# Stepwise edits to a minibinder against TabA

The target was the toxin-antitoxin biofilm protein TabA from Acidaminococcaceae.

Target sequence: MISTSIERIDEILPYISGKLAKALQYIKENDFAMWANGEYEIDGRDIFARVNTYETEPNTNRKPEKHFDYIDIQILVIGSESIGYCPVTDKFVVTEDKAKTDDVVFYKETYKENFITLHPGDIGIFFPWEVHRPNCNCGDIALPVKKVVVKVRADK

Starting binder sequence: MSPDIQELFRELVELARNSDMDDDELVEYFLKEAKKRGLSEPAIDVLFELLDIIIARRNGKSPKNDKFH

Structure prediction before any mutation:
Amino acid sequence: MISTSIERIDEILPYISGKLAKALQYIKENDFAMWANGEYEIDGRDIFARVNTYETEPNTNRKPEKHFDYIDIQILVIGSESIGYCPVTDKFVVTEDKAKTDDVVFYKETYKENFITLHPGDIGIFFPWEVHRPNCNCGDIALPVKKVVVKVRADK
Amino acid sequence: MSPDIQELFRELVELARNSDMDDDELVEYFLKEAKKRGLSEPAIDVLFELLDIIIARRNGKSPKNDKFH
């Protein structure tokens, strides 16, 4: 997991290459904040964006999930959200397998999960070797959020 | 991100939770403040979607979250 913000992308770019660097440069140069909900191609299916509005939930209502083909660049636009994350292990029990249809599997529970809170302009980058638990309350109360997720095709 | 959008969002959440405004009064407040602050039409549309979520929560409903993978 890499934590940054829209205004701090330049700090990480020297350490990043390939499609991930291209996506981060696009994010730096373009304003997604007021895009309507939907899906948008940035570089065909190698880099695309999903824009959503929703309400956060208690951690216990959120299932941890993992992707295979794509890296998630999660950009918080309005509201606040906590996201759990940890490395995937063979000890995690899959509860729902949508890998072929949706590039996602869900797990029953995690081990040694950490949490990051995203505020407006904050970015979390989650890799295919990581389980993440999105849409968690950052406090005791559910909040509306607007979030942009840029999907970057992982090599291999 | 415009500070006006973030500030108006926070105000709407606060008013929905802690004031005597009904749903119509809350919408009227939003539209008046959006115009006063010169928010763009896309910004107004985004805040309207979020206001619908705020109102639904206040009325004991949560929107269906089905687009997050």

All structures and binding outcomes described here came from computation, and none was measured.

## 1. I54L and F68Y

Binder Ile54, in helix 3, rested on target Pro144, and Phe68, in the binder's tail, on target Tyr54. Under I54L and F68Y, predicted affinity rose, and the variant became the incumbent, the best design so far. Leu54 kept its partner, while Tyr68 moved onto target Asn52. A hydroxyl may suit that polar surface, but neither edit was tested alone.

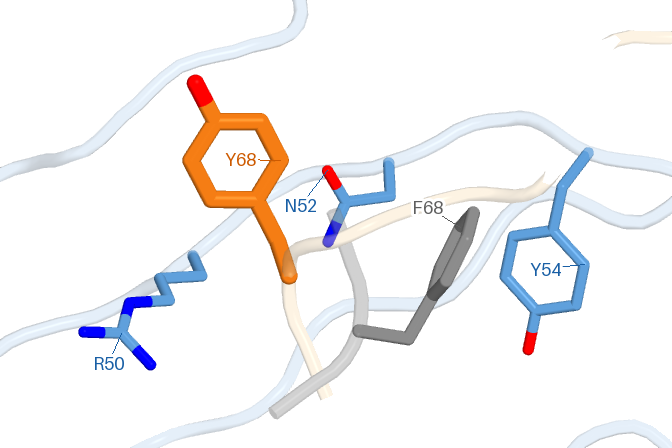
F68Y near target Arg50, Asn52 and Tyr54, with the old side chain gray, the new one orange and target residues blue. Throughout, dashed lines are the polar contacts of just the one model drawn; the description keeps to bonds found in a majority of the models.

## 2. E49A and R57Q

In helix 3, binder Glu49 hydrogen-bonded to target Asn37 and Thr53, and binder Arg57 formed a salt bridge with target Glu55. The predicted outcome of E49A with R57Q was a loss, and both were discarded. Ala49 made neither bond. Gln57 hydrogen-bonded to target Glu55 and the Ala142 backbone, but these neutral contacts apparently could not replace those removed.

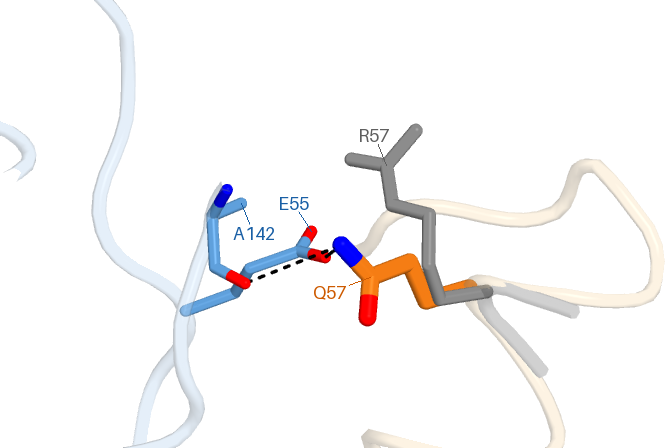
R57Q beside target Glu55 and Ala142.

## 3. H69R

The binder's terminal His69 lay against target Pro134. The H69R variant was expected to bind about as well as the incumbent, which stayed. Arg69 only grazed target Asn52, Arg62, Glu65 and Asn135, suggesting that neither side chain contributed much in this arrangement.

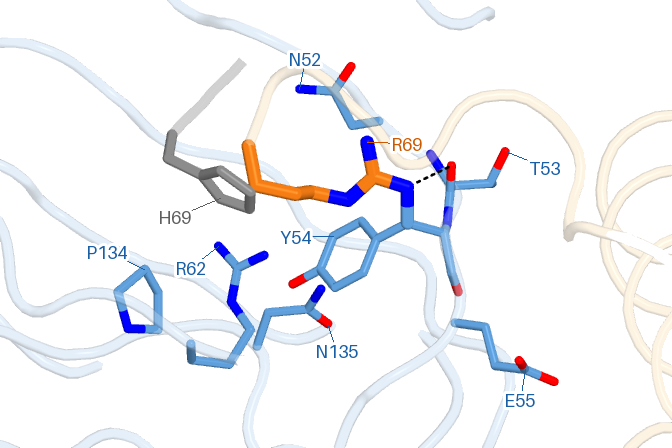
H69R near target Asn52, Arg62, Pro134 and Asn135.

## 4. V46T

Binder Val46, in helix 3, sat against target Met34 and Lys146. The prediction placed V46T above the incumbent, and it was kept. Thr46 preserved both contacts and hydrogen-bonded to that lysine, while the backbone of binder His69 gained a bond to target His67. Threonine probably helped by adding a hydroxyl within roughly the shape of valine.

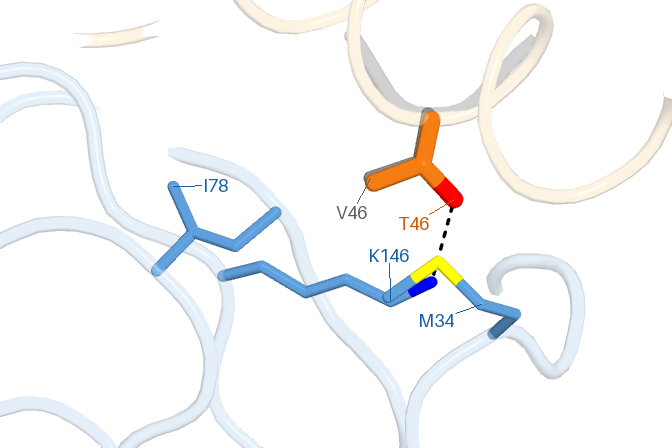
V46T among target Met34, Ile78 and Lys146.

## 5. I53W and Y68R

Binder Ile53, in helix 3, touched target Thr53, Tyr54, Glu55 and Pro144. Binder Tyr68 now lay on target Tyr54 and hydrogen-bonded to Asn135. Under I53W and Y68R, modelled affinity fell, and the pair was dropped. Trp53 lost target Thr53, and binder Arg68 sat near target Arg50. Excess bulk, repulsion between positive charges or both could have been responsible.

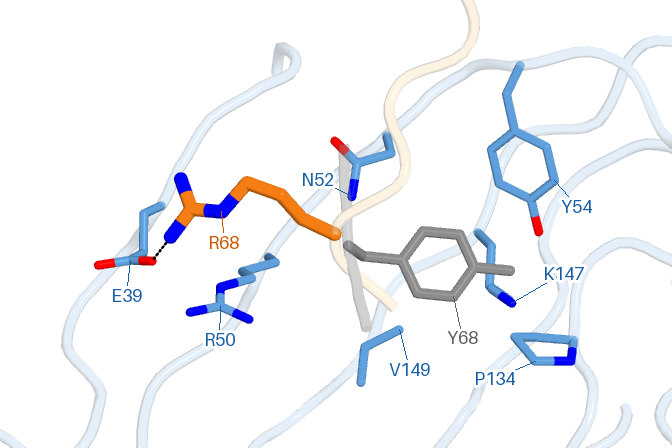
Y68R near target Arg50, Asn52 and Tyr54.

## 6. S2R and N65V

Binder Ser2 had no stable partner, while Asn65, in the tail, touched target Tyr54 and bonded to the Glu55 backbone. The computed result of S2R with N65V was improved engagement, and both were carried forward. Arg2 merely brushed target Met34, as binder Val65 did target Tyr54 and Glu57. Binder Met1 exchanged target Met34 for Ile6 and Gly121, binder Tyr68 reached target Arg50, and the bond to target His67 disappeared. The edited residues' own contacts did not explain the gain.

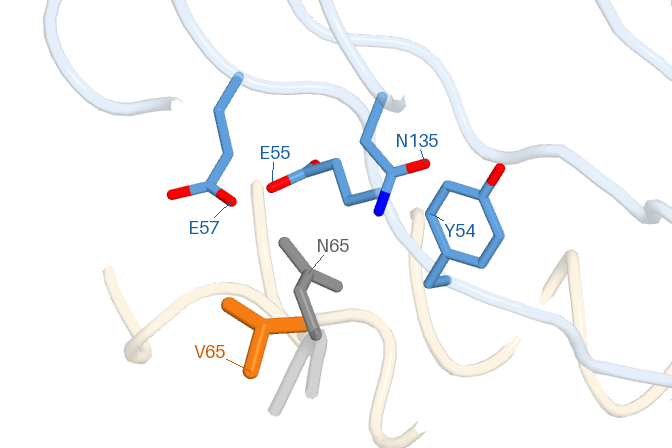
N65V near target Tyr54, Glu55 and Glu57.

## 7. I5M, K67I and H69R

Binder Ile5, in helix 1, contacted target Met34 and Ile78, and binder Lys67 grazed target Asn52. Binder His69 now rested on target Val104 and Phe106, its backbone bonded to Arg50 and Lys151. The triple variant was predicted to bind less tightly than the incumbent and was set aside. Met5 kept only target Ile78, and binder Arg69 made only glancing contacts. Those losses plausibly outweighed the closer fit of binder Ile67 against target Asn52.

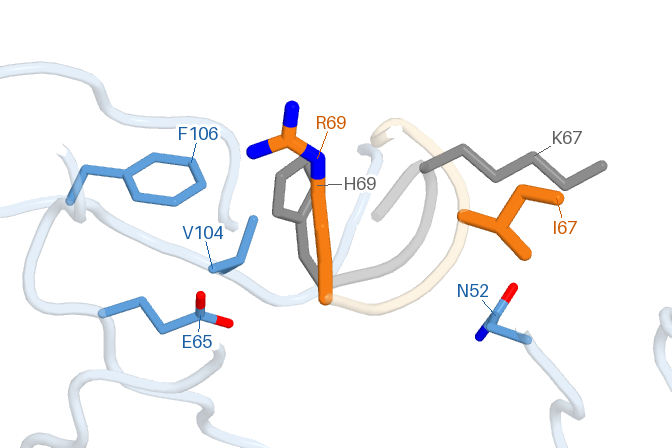
H69R and K67I with target Asn52, Glu65, Val104 and Phe106.

## 8. K64D and H69R

Binder Lys64, in the tail, lay along target Thr53 and Tyr54, hydrogen-bonding to Thr53 and the Glu55 backbone. Binder His69 remained on target Val104 and Phe106. Modelling put K64D with H69R below the incumbent, which was retained. Asp64 had no lasting contact, and Arg69 again lost the histidine's packing and backbone bonds, so the tail had probably loosened at both points.

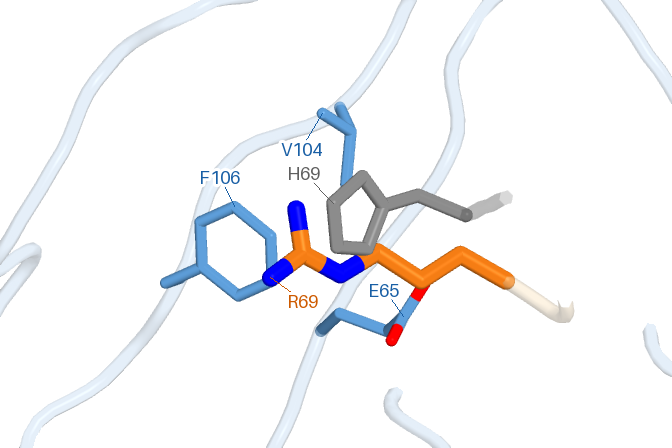
H69R near target Glu65, Val104 and Phe106.

## 9. K32R, S62K and K67I

Binder Lys32, in helix 2, and Ser62, in the tail, had no persistent target contacts, and binder Lys67 skimmed target Asn52. Under these edits, predicted affinity went up, giving a new incumbent. Arg32 and Lys62 still lacked partners, and Ile67 touched the same asparagine only lightly. The contacts offered no explanation for the improvement.

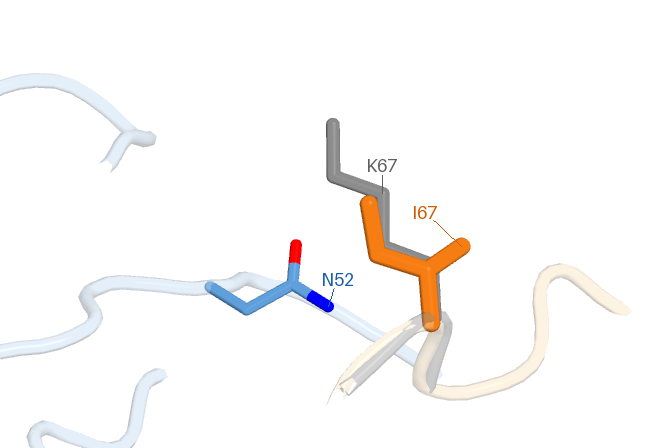
K67I beside target Asn52.

## 10. T46I and H69K

Binder Thr46 hydrogen-bonded to target Lys146, and binder His69 lay on target Val104 and Phe106. The predicted outcome of T46I with H69K was a large loss, and neither was kept. Ile46 retained its packing but lacked the bonding hydroxyl. Lys69 left the hydrophobic patch and approached the like charge of target Arg62, while binder Lys64 lost target Thr53. Each change may have contributed.

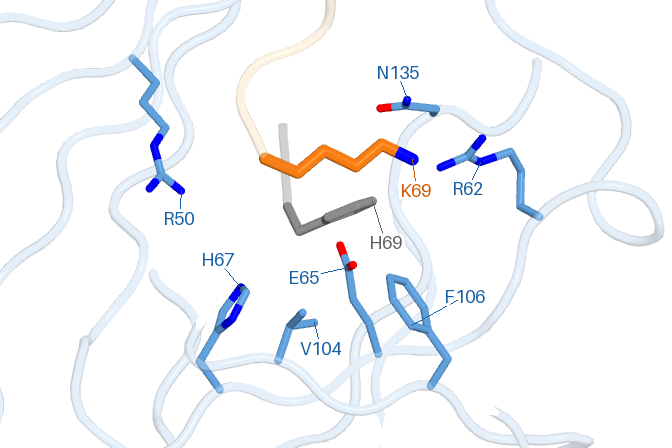
H69K with target Arg50, Arg62, Val104 and Phe106.

## 11. L47V, I53L and L54A

In helix 3, binder Leu47 brushed target Ile78, binder Ile53 spanned target Thr53 to Glu55 and Pro144, and binder Leu54 shared that proline. The variant was expected to bind less tightly than the incumbent and was rejected. Val47 lost contact, Leu53 no longer reached target Glu55, and binder Ala54 scarcely met the proline. Smaller or differently branched side chains probably filled this surface less well.

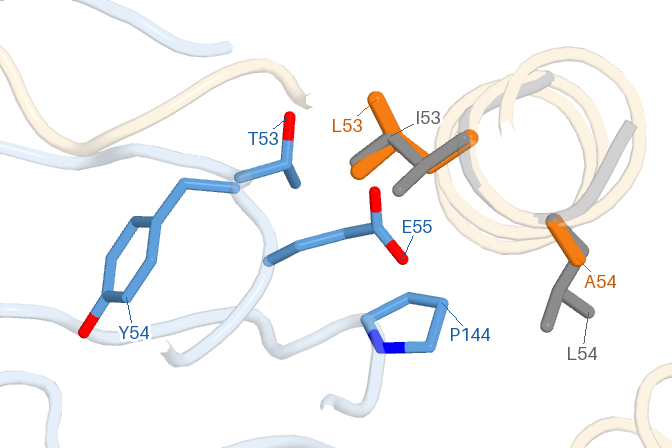
I53L and L54A against target Thr53, Tyr54, Glu55 and Pro144.

## 12. L50F, I53H and R57H

Binder Leu50, in helix 3, nestled among target Thr53, Ile78, Pro144 and Val145. Binder Ile53 covered the adjoining surface, and binder Arg57 paired with target Glu55. The prediction placed the triple variant far below the incumbent, which stood. No reliable bound arrangement emerged, so new contacts could not be assigned. Replacing two aliphatic side chains and a charged one with rings may have disrupted both fit and charge pairing.

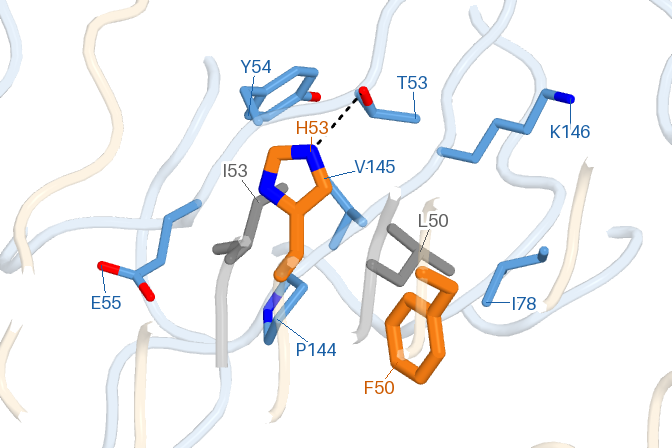
L50F and I53H with target Thr53, Tyr54, Ile78 and Pro144.

## 13. R57Q and K64N

Binder Arg57 held the salt bridge to target Glu55, and binder Lys64 ran along target Thr53 to Glu55. Under R57Q and K64N, computed affinity went down, and both were discarded. Gln57 again substituted neutral hydrogen bonds, Asn64 disengaged, and binder Asp66 lost its hold on target Asn52, Tyr54 and Asn135. Both long, positive side chains may have suited the surroundings of the target glutamate.

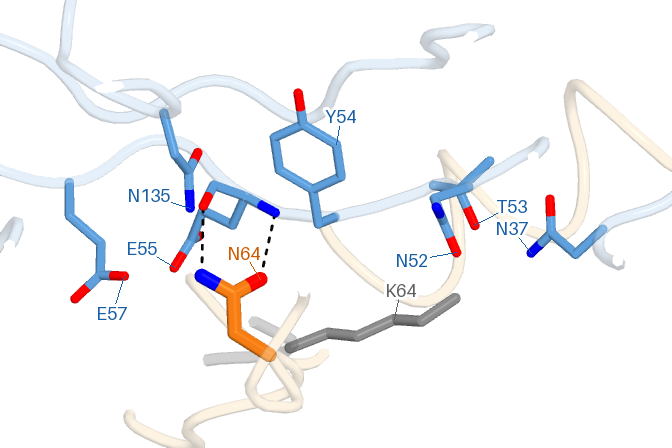
K64N near target Thr53, Tyr54 and Glu55.

## 14. K64D

This step changed only binder Lys64, which bonded to target Thr53 and Glu55. The modelled outcome of K64D was a loss of engagement, leaving the incumbent in place. Asp64 detached, and binder Asp66 again lost its partners. Since neutral asparagine had also detached, the loss of lysine's reach or positive charge seemed a likelier cause than repulsion alone.

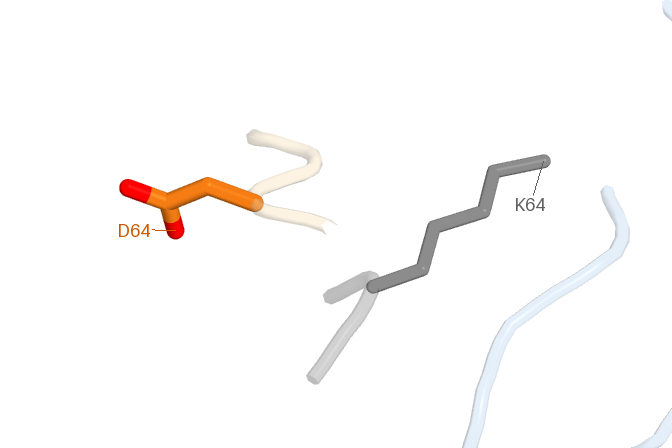
K64D with the old binder laid onto the new pose and no target residue close enough to draw.

## 15. F9Y and L50G

Binder Phe9, in helix 1, covered target Ile78, Gly79, Leu143 and Pro144, sharing the isoleucine and proline with binder Leu50. The double variant was predicted to bind far less tightly than the incumbent and was dropped. Tyr9 bonded to the target Pro144 backbone but stopped packing against that residue and Leu143. Binder Gly50 made little contact, probably leaving a cavity and weakening the helix, although its effect was not isolated.

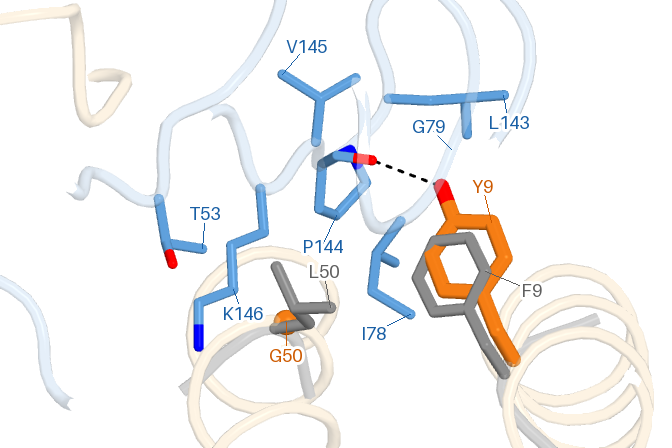
F9Y and L50G among target Thr53, Ile78, Leu143 and Pro144.

## 16. E49A, D66K and H69R

Hydrogen bonds linked binder Glu49 to target Asn37 and Thr53, binder Asp66 to target Asn52 and Asn135, and the binder His69 backbone to target Arg50 and Lys151. Modelling placed the variant below the incumbent, and it was not adopted. All those bonds disappeared, and binder Arg69 lay near positively charged target Arg62. The depleted polar network was a plausible cause.

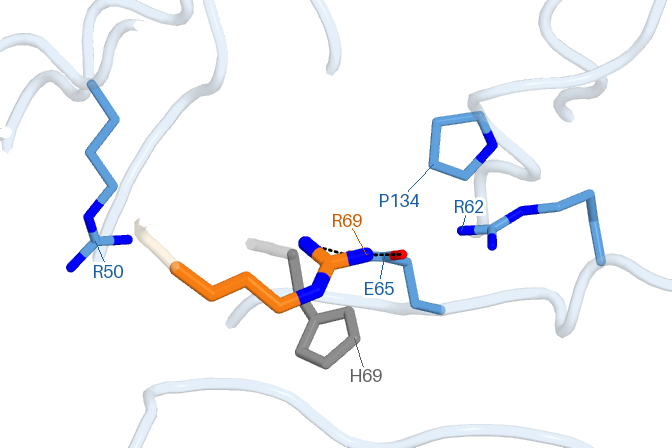
H69R near target Arg50, Arg62, Glu65 and Pro134, with the old binder laid onto the new pose.

## 17. L50F and L54K

Binder Leu50 and Leu54 both pressed on target Pro144, the former also reaching Thr53, Ile78 and Val145. Under L50F and L54K, predicted affinity fell sharply, and the incumbent remained. Phe50 kept the leucine's partners, and Lys54 gained a salt bridge to target Glu55. However, the binder shifted, and its Ile5 lost target Met34 and Ile78. The larger ring or the new charge may have won local contacts at the expense of overall fit.

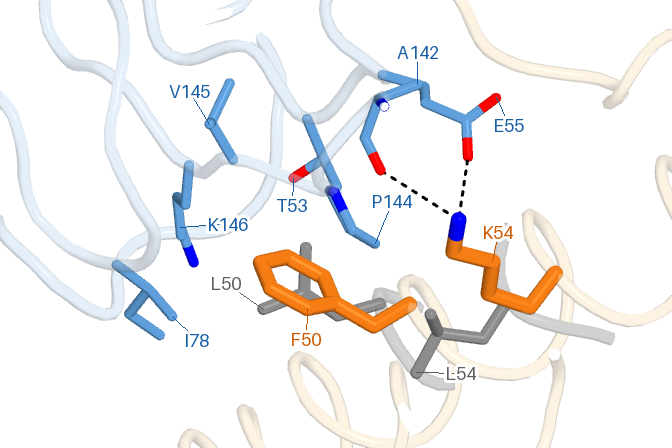
L50F and L54K with target Glu55, Ile78, Pro144 and Lys146.

## 18. L50I and R57W

Binder Leu50 occupied the patch around target Ile78, and binder Arg57 paired with target Glu55. The computed outcome of L50I with R57W was a large loss, and both were rejected. Ile50 lost target Ile78 and Val145, suggesting that branching mattered as well as size. Binder Trp57 hydrogen-bonded to the glutamate without pairing charges, so either edit could have contributed.

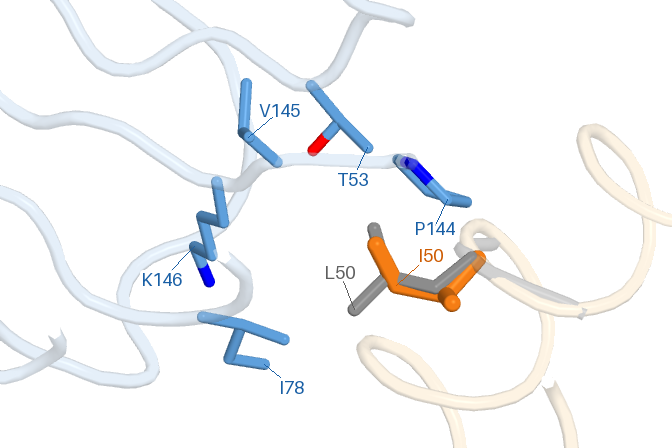
L50I among target Thr53, Ile78, Pro144 and Val145.

## 19. M1F

Binder Met1 lay against target Ile6, Val77, Pro120 and Gly121. The M1F variant was expected to bind about as well as the incumbent and did not replace it. Phe1 kept those contacts and added target Ala33, suggesting that this site accepted either hydrophobic side chain.

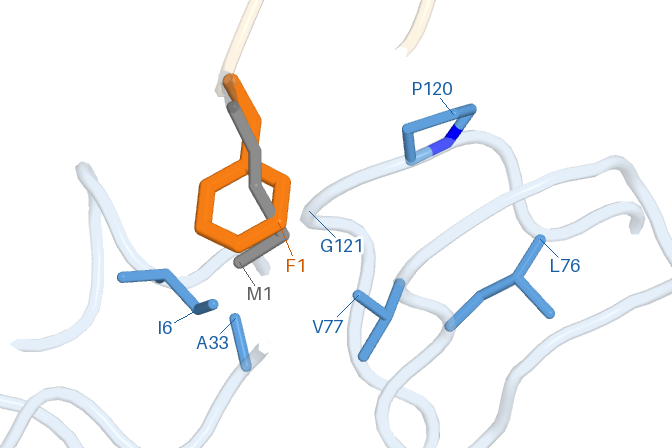
M1F near target Ile6, Ala33, Val77, Pro120 and Gly121.

## The final design

The best design came from step 9 and was predicted to bind far better than the start. It carried S2R, K32R, V46T, I54L, S62K, N65V, K67I and F68Y.

Final binder sequence: MRPDIQELFRELVELARNSDMDDDELVEYFLREAKKRGLSEPAIDTLFELLDILIARRNGKKPKVDIYH

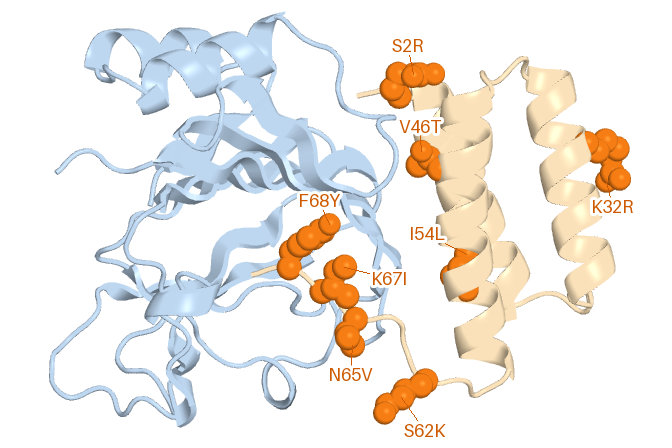
The final complex, with the target pale blue, the binder pale orange and side chains that differ from the start as orange spheres.

## What the predictions favored

The predictions favored a closely fitted hydrophobic center, with binder Ile5, Phe9, Leu50, Ile53 and Leu54 covering the surface around target Ile78 and Pro144. Every variant that replaced binder Leu50 fared far worse, though each carried other edits. Binder position 1 accepted methionine or phenylalanine.

Around that center, the favored design used specific polar partners: a small hydroxyl at binder position 46 for target Lys146, glutamate at 49 for target Asn37 and Thr53, and arginine at 57 for target Glu55. Its tail offered lysine at 64 to the target Thr53 strand, aspartate at 66 to target Asn52 and Asn135, tyrosine at 68 to target Arg50 and Asn52, and histidine at 69 to target Val104 and Phe106. Only binder Thr46 and Lys64 had their advantage shown by single edits.

The predictions disfavored variants that hollowed out or enlarged the center, shortened binder Lys64, removed the salt bridge to target Glu55, or brought positive tail side chains close to target Arg50 and Arg62, although H69R alone was neutral in an early design.